# A nanobody against an anti-sigma factor antagonist

The binder covers a surface formed by helices, neighbouring loops and a short piece of strand on an anti-sigma factor antagonist from Pseudonocardiaceae, possibly one domain of a larger protein. This surface mixes hydrophobic, polar and charged side chains.

Target sequence: MMSRMSSAEFQSLSIEVGQGPSGPVLSVRGEVDTVTAPELQAGVEQAMPGSGRVLVVDLSGVTFLSSAGLSVLVQAHQRAGEAGCEVRIVTNASTARVFQLTGLTETLRLFDSADAAREA

Starting nanobody (VHH): EVKLVESGGGLVQPGGSLRLSCAASGSLSDFLIIGWYRQTPGKQRDLVADITLTGDVSYGDSVKGRFTISRDNTKNTVYLQMNSLKPEDTAVYYCYGLSSELSDYWGQGTQVTVSS

Computed backbone of the complex, before any changes:
């Protein structure tokens, strides 16, 4: 690869892909805003599993979740339903508050821990 | 068009106090949640405090007990009372609001510097 991107390129969002008992796990850290939401969207799209499987999106390391990030998660939920798979979202106190205020707790499959998301 | 404008920042000695204001050009009732984030160079934004339409408040761990958020709906203004200030509180403080139409609004920021 001939790219010479300098060490000055900062990432305000990081995504690590792992594996859980029912499917892949995206571990998300940092800020999900208008600039970084496309990175989350790409990660979700690449990790979306086949029918009967589960994608866990672990937001426990997220420090800010914008409306753009909410849109990504709603779209992921809808696409998972169409594909016959499930998206489960692990929240922290900050993100859970946002989901409550926006009325998304009845729409999204939300969990307050990774263990809870695995045992569903 | 909704705008959020911060004021009240400045230089203060450790142990001192400042009161920040965030004036909304529209009604505060248009926001599901409104409050304050802060950012130091090279770091991500941290939640300082927020308040919901119903008056429920939340604080970042590092400011609990020292900072108080409040709102005045008649002035369409949210306040952050910052007491017992520490050098670690030095940052640009941004007003942030999430509207009922799910739009994010940010102020331009006000500098708070805690130094002797």
């Amino acid at each position: 690869m001939m790219s010479r991107m300098s060490s000055a390129e900062f990432q305000s969002l990081s995504i690590e892909v792992g594996q859980g008992p029912s499917g892949p796990v995206l571990s998300v850290r940092g800020e999900v805003d208008t600039v970084t939401a496309p990175e989350l969207q790409a990660g979700v799209e690449q990790a979306m599993p086949g029918s009967g499987r589960v994608l866990v999106v672990d937001l426990s390391g997220v420090t800010f979740l914008s409306s753009a990030g909410l849109s990504v998660l709603v779209q992921a939920h809808q696409r998972a339903g169409e594909a016959g798979c499930e998206v489960r979202i692990v929240t922290n106190a900050s993100t859970a508050r946002v989901f409550q205020l926006t009325g998304l707790t009845e729409t999204l499959r939300l969990f307050d821990s990774a263990d809870a998301a695995r045992e569903a | 068009e909704v705008k959020l404008v911060e004021s009240g920042g400045g230089l203060v000695q450790p142990g001192g106090s400042l009161r920040l204001s965030c004036a909304a050009s529209g009604s505060l009732s248009d926001f599901l949640i409104i409050g304050w984030y802060r950012q130091t160079p090279g770091k991500q934004r941290d939640l300082v405090a927020d308040i919901t339409l119903t008056g429920d408040v939340s604080y970042g761990d590092s400011v609990k007990g020292r900072f108080t958020i409040s709102r005045d709906n008649t002035k369409n203004t949210v306040y952050l009372q910052m007491n017992s200030l520490k050098p670690e509180d030095t940052a640009v403080y941004y007003c942030y609001g999430l509207s009922s139409e799910l739009s994010d609004y940010w102020g331009q920021g006000t500098q708070v510097t805690v130094s002797s």

All structures and binding outcomes here come from computational prediction rather than measurement. Residues are numbered sequentially along each chain, without an antibody numbering scheme. Each round edits the baseline, the best design so far, and is compared with it.

## Round 1: positions 33 and 104

With leucine in place of Ile33 in CDR1 and serine in place of Asp104 in CDR3, predicted affinity falls sharply. In the baseline, Ile33 rests against target Arg97 and Leu101, while Asp104 lies against target Ser66 and Ser67 and hydrogen-bonds to the backbone and side chain of Ser67. The variant has no reliable binding pose. Serine may be too short to keep those bonds, but neither edit is isolated.

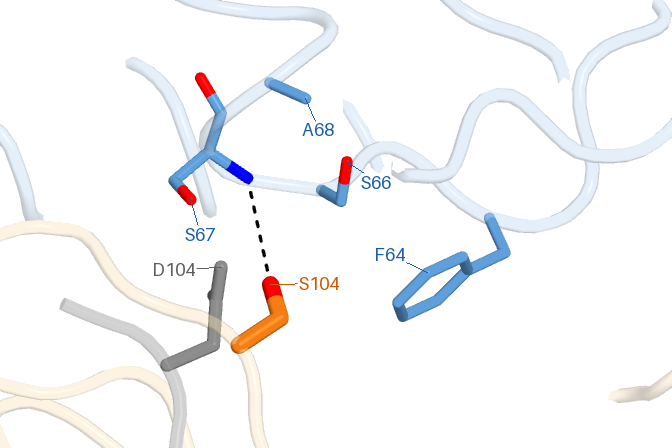
Serine in place of Asp104 near target Ser66 and Ser67, with the old side chain gray, the new one orange and target residues blue. In every panel, a dashed line is a polar contact in that particular model; a bond that most other predictions lack is treated as absent in the text.

## Round 2: position 52

Serine in place of Thr52 in CDR2 is predicted to be beneficial. Both residues touch target Leu101, so the contacts do not explain the gain, though losing a methyl group may ease the fit. Ser52 enters the baseline.

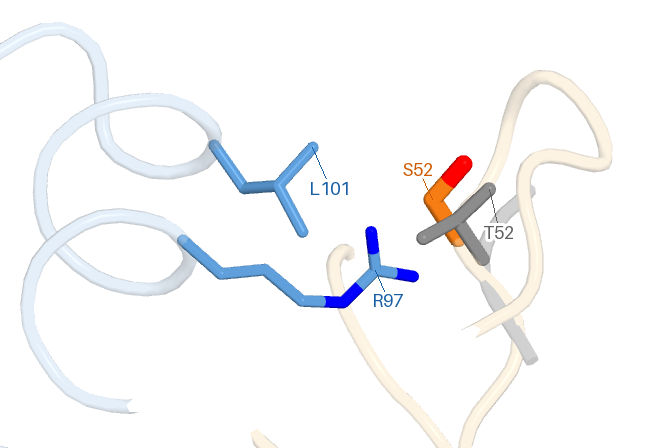
Serine in place of Thr52, with target Arg97 and Leu101.

## Round 3: positions 51 and 104

A variant with glycine in place of Ile51 in CDR2 and alanine in place of Asp104 comes out far behind in the prediction. No dependable pose emerges. Ile51 only grazes target Arg97, but glycine could loosen CDR2, and alanine has no side-chain oxygen to bond with target Ser67. Either edit may contribute.

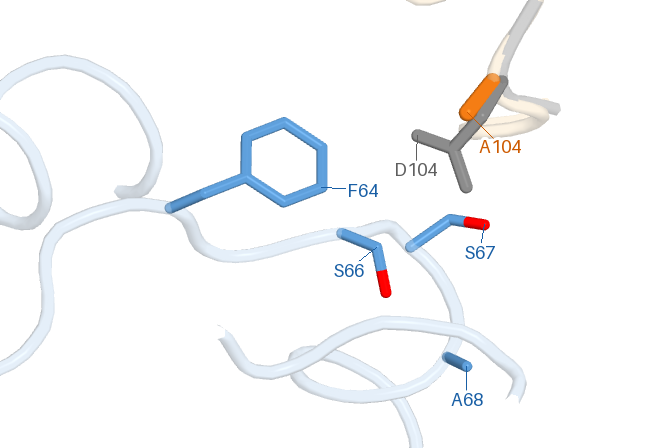
Alanine in place of Asp104, overlaid on the baseline pose near target Ser66 and Ser67.

## Round 4: positions 51, 56, 57 and 104

This round puts glutamine in place of Ile51, glutamate in place of Asp56, serine in place of Val57 and asparagine in place of Asp104. The result is expected to be a much weaker binder. In the baseline, Asp56 makes a backbone hydrogen bond to target Arg97, which Ile51 and Val57 only brush. Asparagine keeps the size of Asp104 but drops its charge, which may weaken bonding to target Ser67. With the pose uncertain and the edits combined, the cause stays open.

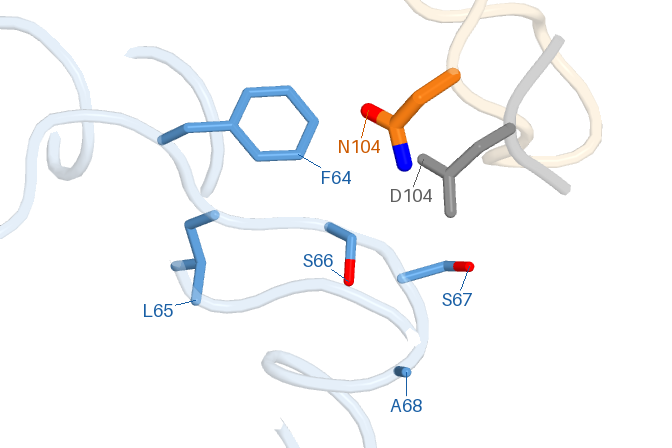
Asparagine in place of Asp104, with target Phe64 through Ala68.

## Round 5: position 104

Glutamate in place of Asp104 is predicted to be strongly deleterious. The charge is preserved, yet the model no longer places the binder with confidence. The extra methylene probably carries the carboxylate beyond the position where it bonds to target Ser67, suggesting that charge alone is insufficient.

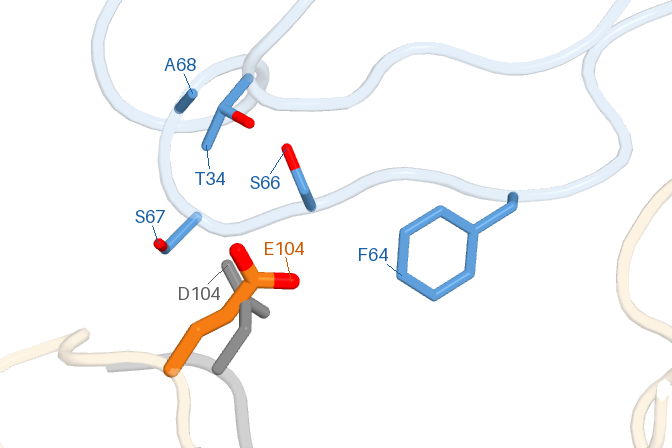
Glutamate in place of Asp104, near target Ser66, Ser67 and Ala68.

## Round 6: positions 98 and 104

Predicted affinity falls steeply with serine in place of Leu98 in CDR3 and glutamate in place of Asp104. Baseline Leu98 makes only glancing contact with target Ser67 and Thr102, and the variant has no trustworthy pose. Glutamate alone already has this effect, so the round says little about position 98.

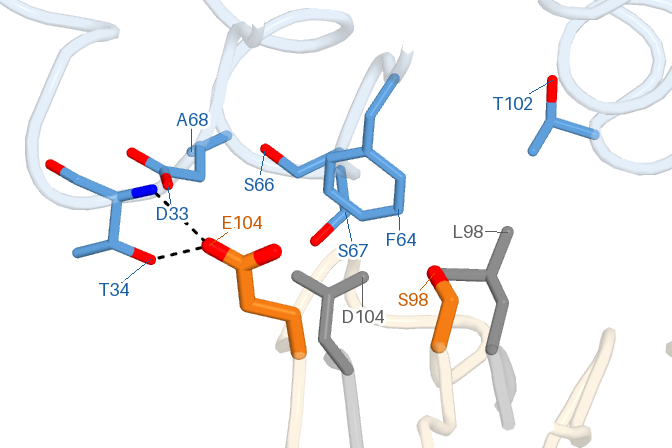
Glutamate in place of Asp104 and serine in place of Leu98, near target Ser66, Ser67 and Thr102.

## Round 7: position 96

Arginine in place of Tyr96, at the base of CDR3, leaves the design far behind in the prediction. The tyrosine sits against target Phe64, as do the binder's framework residues Tyr37 and Trp106. Arginine yields no reliable pose, plausibly because a flexible, charged side chain substitutes poorly for a ring in this aromatic cluster.

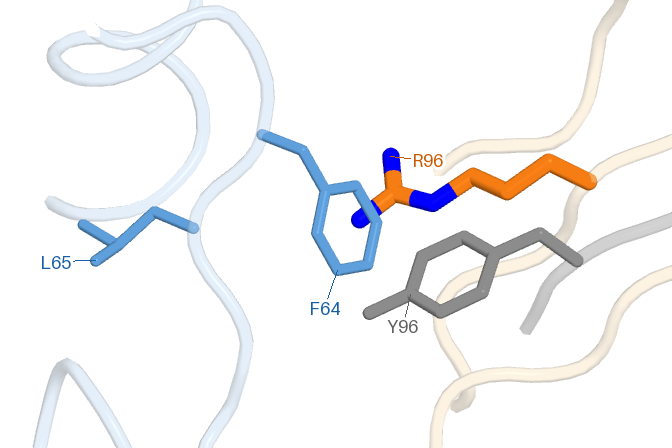
Arginine in place of Tyr96, with target Phe64 and Leu65.

## Round 8: positions 57 and 58

With serine in place of Val57 and phenylalanine in place of Ser58, both in CDR2, the design is expected to be a stronger binder. Position 57 still only skims target Arg97. Whereas Ser58 meets just that arginine, Phe58 also reaches target Ala93 and Ser94, and binder Asp56 gains a salt bridge to Arg97. The ring may cover more of the helix and steady the arginine, although neither edit is tested alone. Both join the baseline.

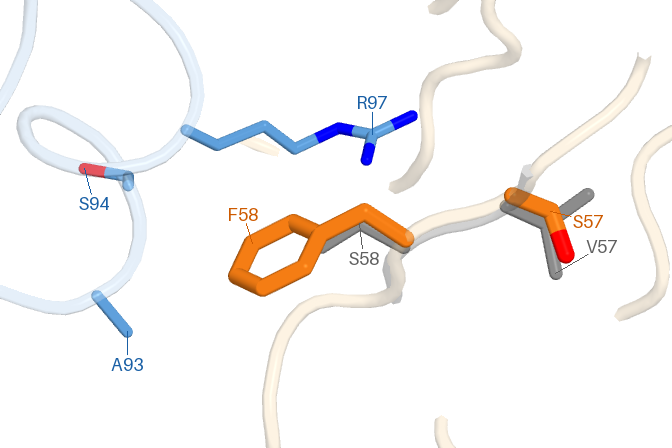
Phenylalanine in place of Ser58 and serine in place of Val57, with target Ala93, Ser94 and Arg97.

## Round 9: positions 52, 57, 96 and 105

The edits are aspartate in place of Ser52, aspartate in place of Ser57, leucine in place of Tyr96 and methionine in place of Tyr105. Together they are predicted to be highly deleterious. The contact partners stay the same: position 52 meets target Leu101, 57 brushes Arg97, 96 meets Phe64, and 105 has no lasting contact. A charge beside Leu101 or the loss of a ring beside Phe64 could be costly, but the round cannot separate these effects.

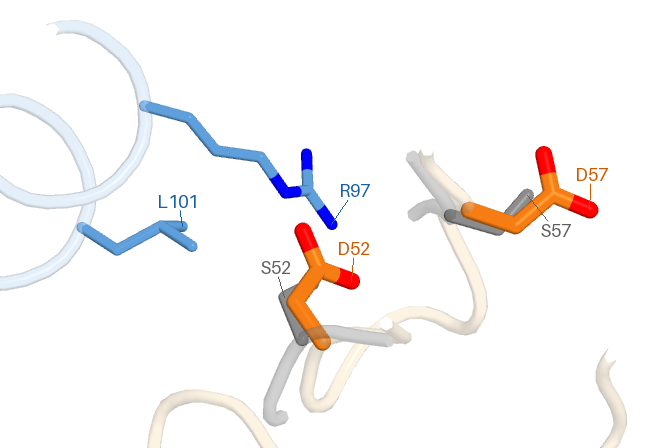
Aspartates in place of Ser52 and Ser57, with target Arg97 and Leu101.

## Round 10: position 104

Tyrosine in place of Asp104 makes predicted affinity fall a long way. The binder cannot be positioned reliably. A bulky ring probably cannot reproduce the close hydrogen bonding of a short carboxylate with target Ser67.

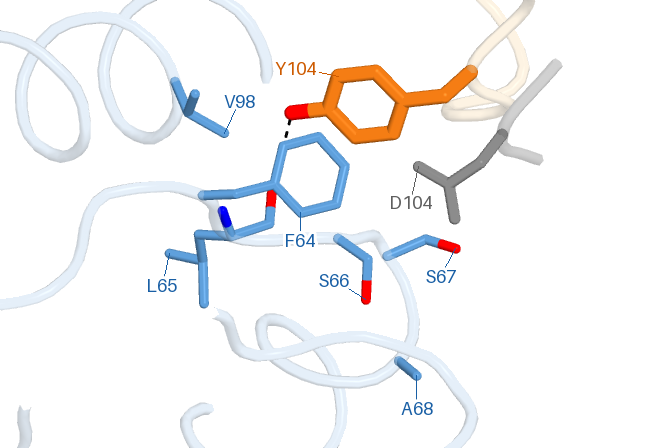
Tyrosine in place of Asp104, near target Phe64, Ser66, Ser67 and Val98.

## Round 11: positions 33, 52, 56 and 104

Combining glutamine in place of Ile33, glutamine in place of Ser52, threonine in place of Asp56 and histidine in place of Asp104 is expected to give a far weaker binder. In the current baseline, Ile33 lies against target Val98 and Leu101, and Ser52 against Leu101. The edits bring polar amides to that hydrophobic patch and remove the carboxylates that engage target Arg97 and Ser67. No credible pose remains, and no single edit can be blamed.

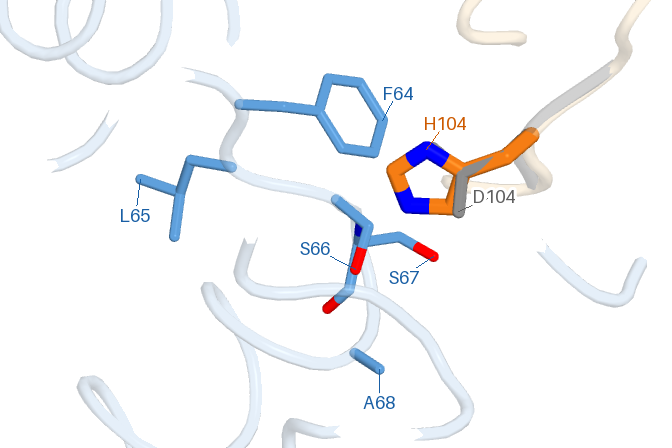
Histidine in place of Asp104, overlaid on the baseline pose near target Ser66 and Ser67.

## Round 12: positions 52 and 102

With phenylalanine in place of Ser52 and isoleucine in place of Leu102 in CDR3, the design comes out far behind in the prediction. Baseline Leu102 touches target Thr102 and makes a backbone hydrogen bond to target Ser67. The variant's pose is uncertain. Phenylalanine may crowd target Leu101, but this pairing cannot exclude an effect of isoleucine.

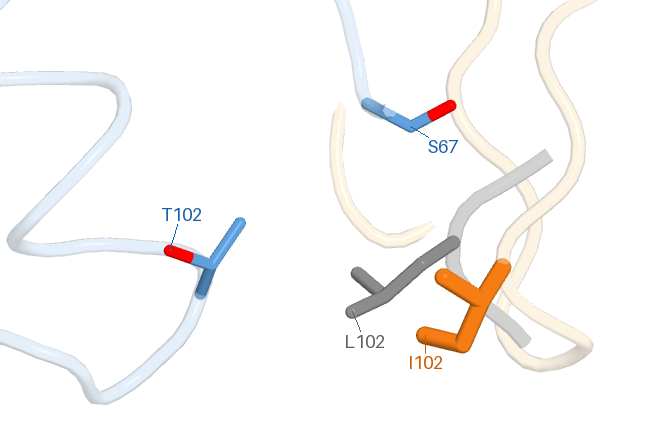
Isoleucine in place of Leu102, overlaid on the baseline pose with target Ser67 and Thr102.

## Round 13: positions 51, 96, 98 and 104

This variant carries arginine in place of Ile51, lysine in place of Tyr96, isoleucine in place of Leu98 and alanine in place of Asp104. Its predicted affinity falls markedly. Ile51 has only marginal contact with target Arg97, as does Leu98 with target Ser67, Leu70 and Thr102. The lack of a convincing pose more likely reflects losing the ring at target Phe64 and the carboxylate at Ser67, in line with earlier single edits.

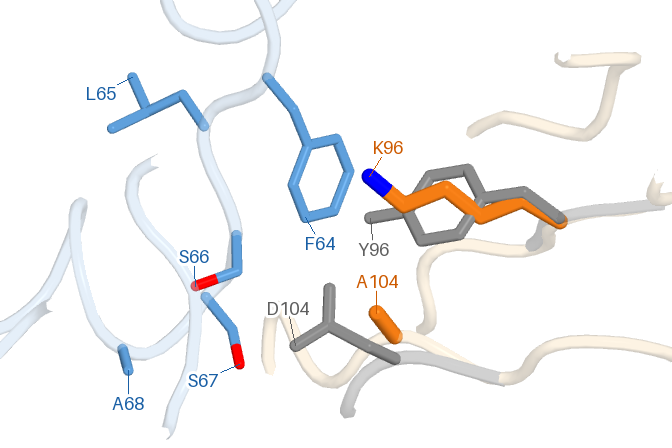
Alanine in place of Asp104 and lysine in place of Tyr96, overlaid on the baseline pose near target Phe64 and Ser67.

## Round 14: positions 53 and 101

Serine in place of Leu53 in CDR2, together with leucine in place of Glu101 in CDR3, is predicted to be about neutral. Neither position holds a persistent target contact before or after, which probably explains the tolerance. The baseline is unchanged.

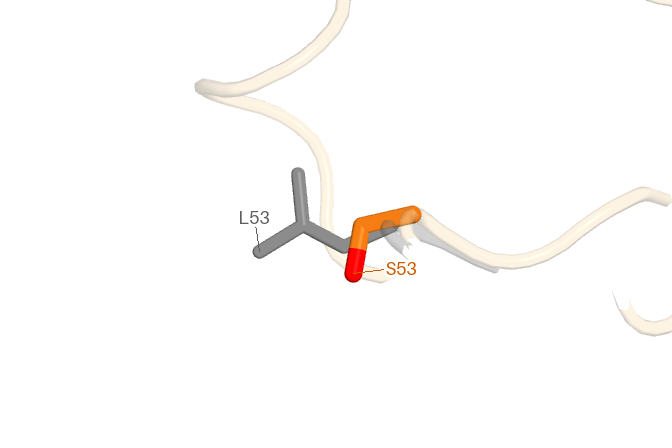
Serine in place of Leu53, with no target residue near enough to be drawn.

## Round 15: positions 33, 100, 102 and 103

With leucine in place of Ile33, arginine in place of Ser100, isoleucine in place of Leu102 and isoleucine in place of Ser103, the design comes out ahead in the prediction. Leu33 keeps target Leu101 but loses Val98. Ile102 retains target Thr102 and rests against Ser67, without the earlier backbone hydrogen bond. Position 103 loses its faint contact with Ser67, and position 100 still has no steady partner.

These contacts do not clearly explain the gain, and all four edits enter the baseline together. The tolerance of Leu33 and Ile102 here suggests that Ser104 and Phe52 drove the losses in rounds 1 and 12, although the surrounding sequence differs.

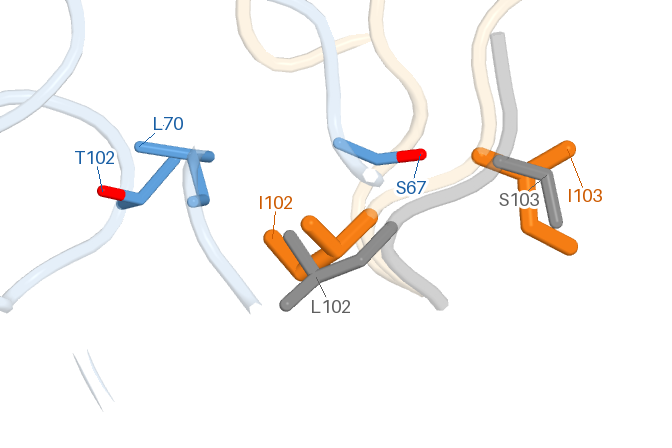
Isoleucines in place of Leu102 and Ser103, with target Ser67, Leu70 and Thr102.

## Round 16: position 96

Leucine in place of Tyr96 is expected to make a much weaker binder. It still touches target Phe64, so hydrophobic contact alone seems insufficient, and the broad aromatic face probably matters. This edit could also account for much of the loss in round 9.

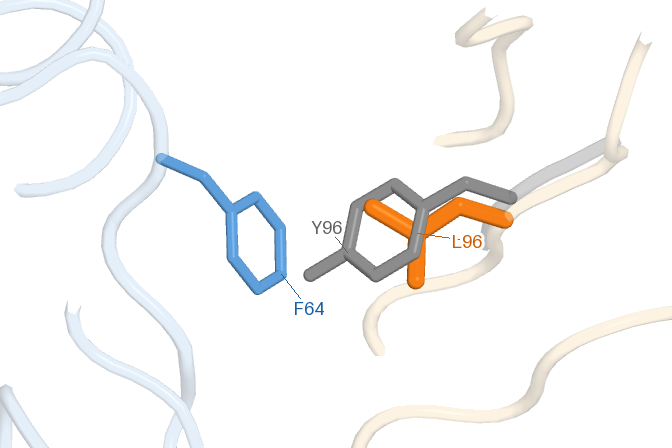
Leucine in place of Tyr96, with target Phe64.

## The resulting design

The best design is the baseline from round 15, carrying Leu33, Ser52, Ser57, Phe58, Arg100, Ile102 and Ile103. It comes out far ahead of the starting nanobody in the prediction, and its interface is modelled with confidence.

Final sequence: EVKLVESGGGLVQPGGSLRLSCAASGSLSDFLLIGWYRQTPGKQRDLVADISLTGDSFYGDSVKGRFTISRDNTKNTVYLQMNSLKPEDTAVYYCYGLSREIIDYWGQGTQVTVSS

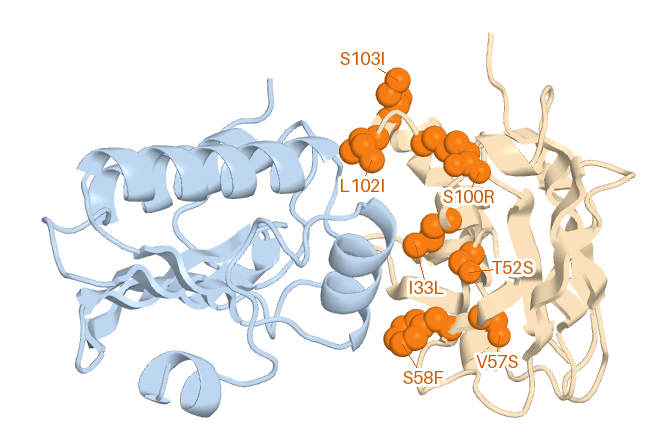
The whole final complex, with the target pale blue, the binder pale orange and side chains that differ from the start as orange spheres.

## What the predictions favor on this target

At target Ser66 and Ser67, the predictions favor the short carboxylate of binder Asp104. Every variant replacing it loses a reliable pose, including those with only glutamate or tyrosine substituted. At target Phe64, they favor the ring of binder Tyr96, alongside Tyr37 and Trp106; arginine and leucine are poor substitutes.

Target Arg97 suits the acidic binder residues Asp50 and Asp56, with Phe58, introduced alongside Ser57, covering the adjacent helix. Around target Leu101 and Thr102, the favored design uses aliphatic side chains at binder positions 32, 33 and 102 and a small serine at 52. Bulky or charged residues at 52 appear best avoided, though they occur only in combinations.

In the framework, binder Gln44 hydrogen-bonds to the backbone of target Ser12, and Arg45 forms salt bridges with target Glu31 and Asp33; neither is tested by editing. Binder positions 53 and 101 appear free to vary, whereas the predictions argue most firmly against replacing Asp104 or Tyr96.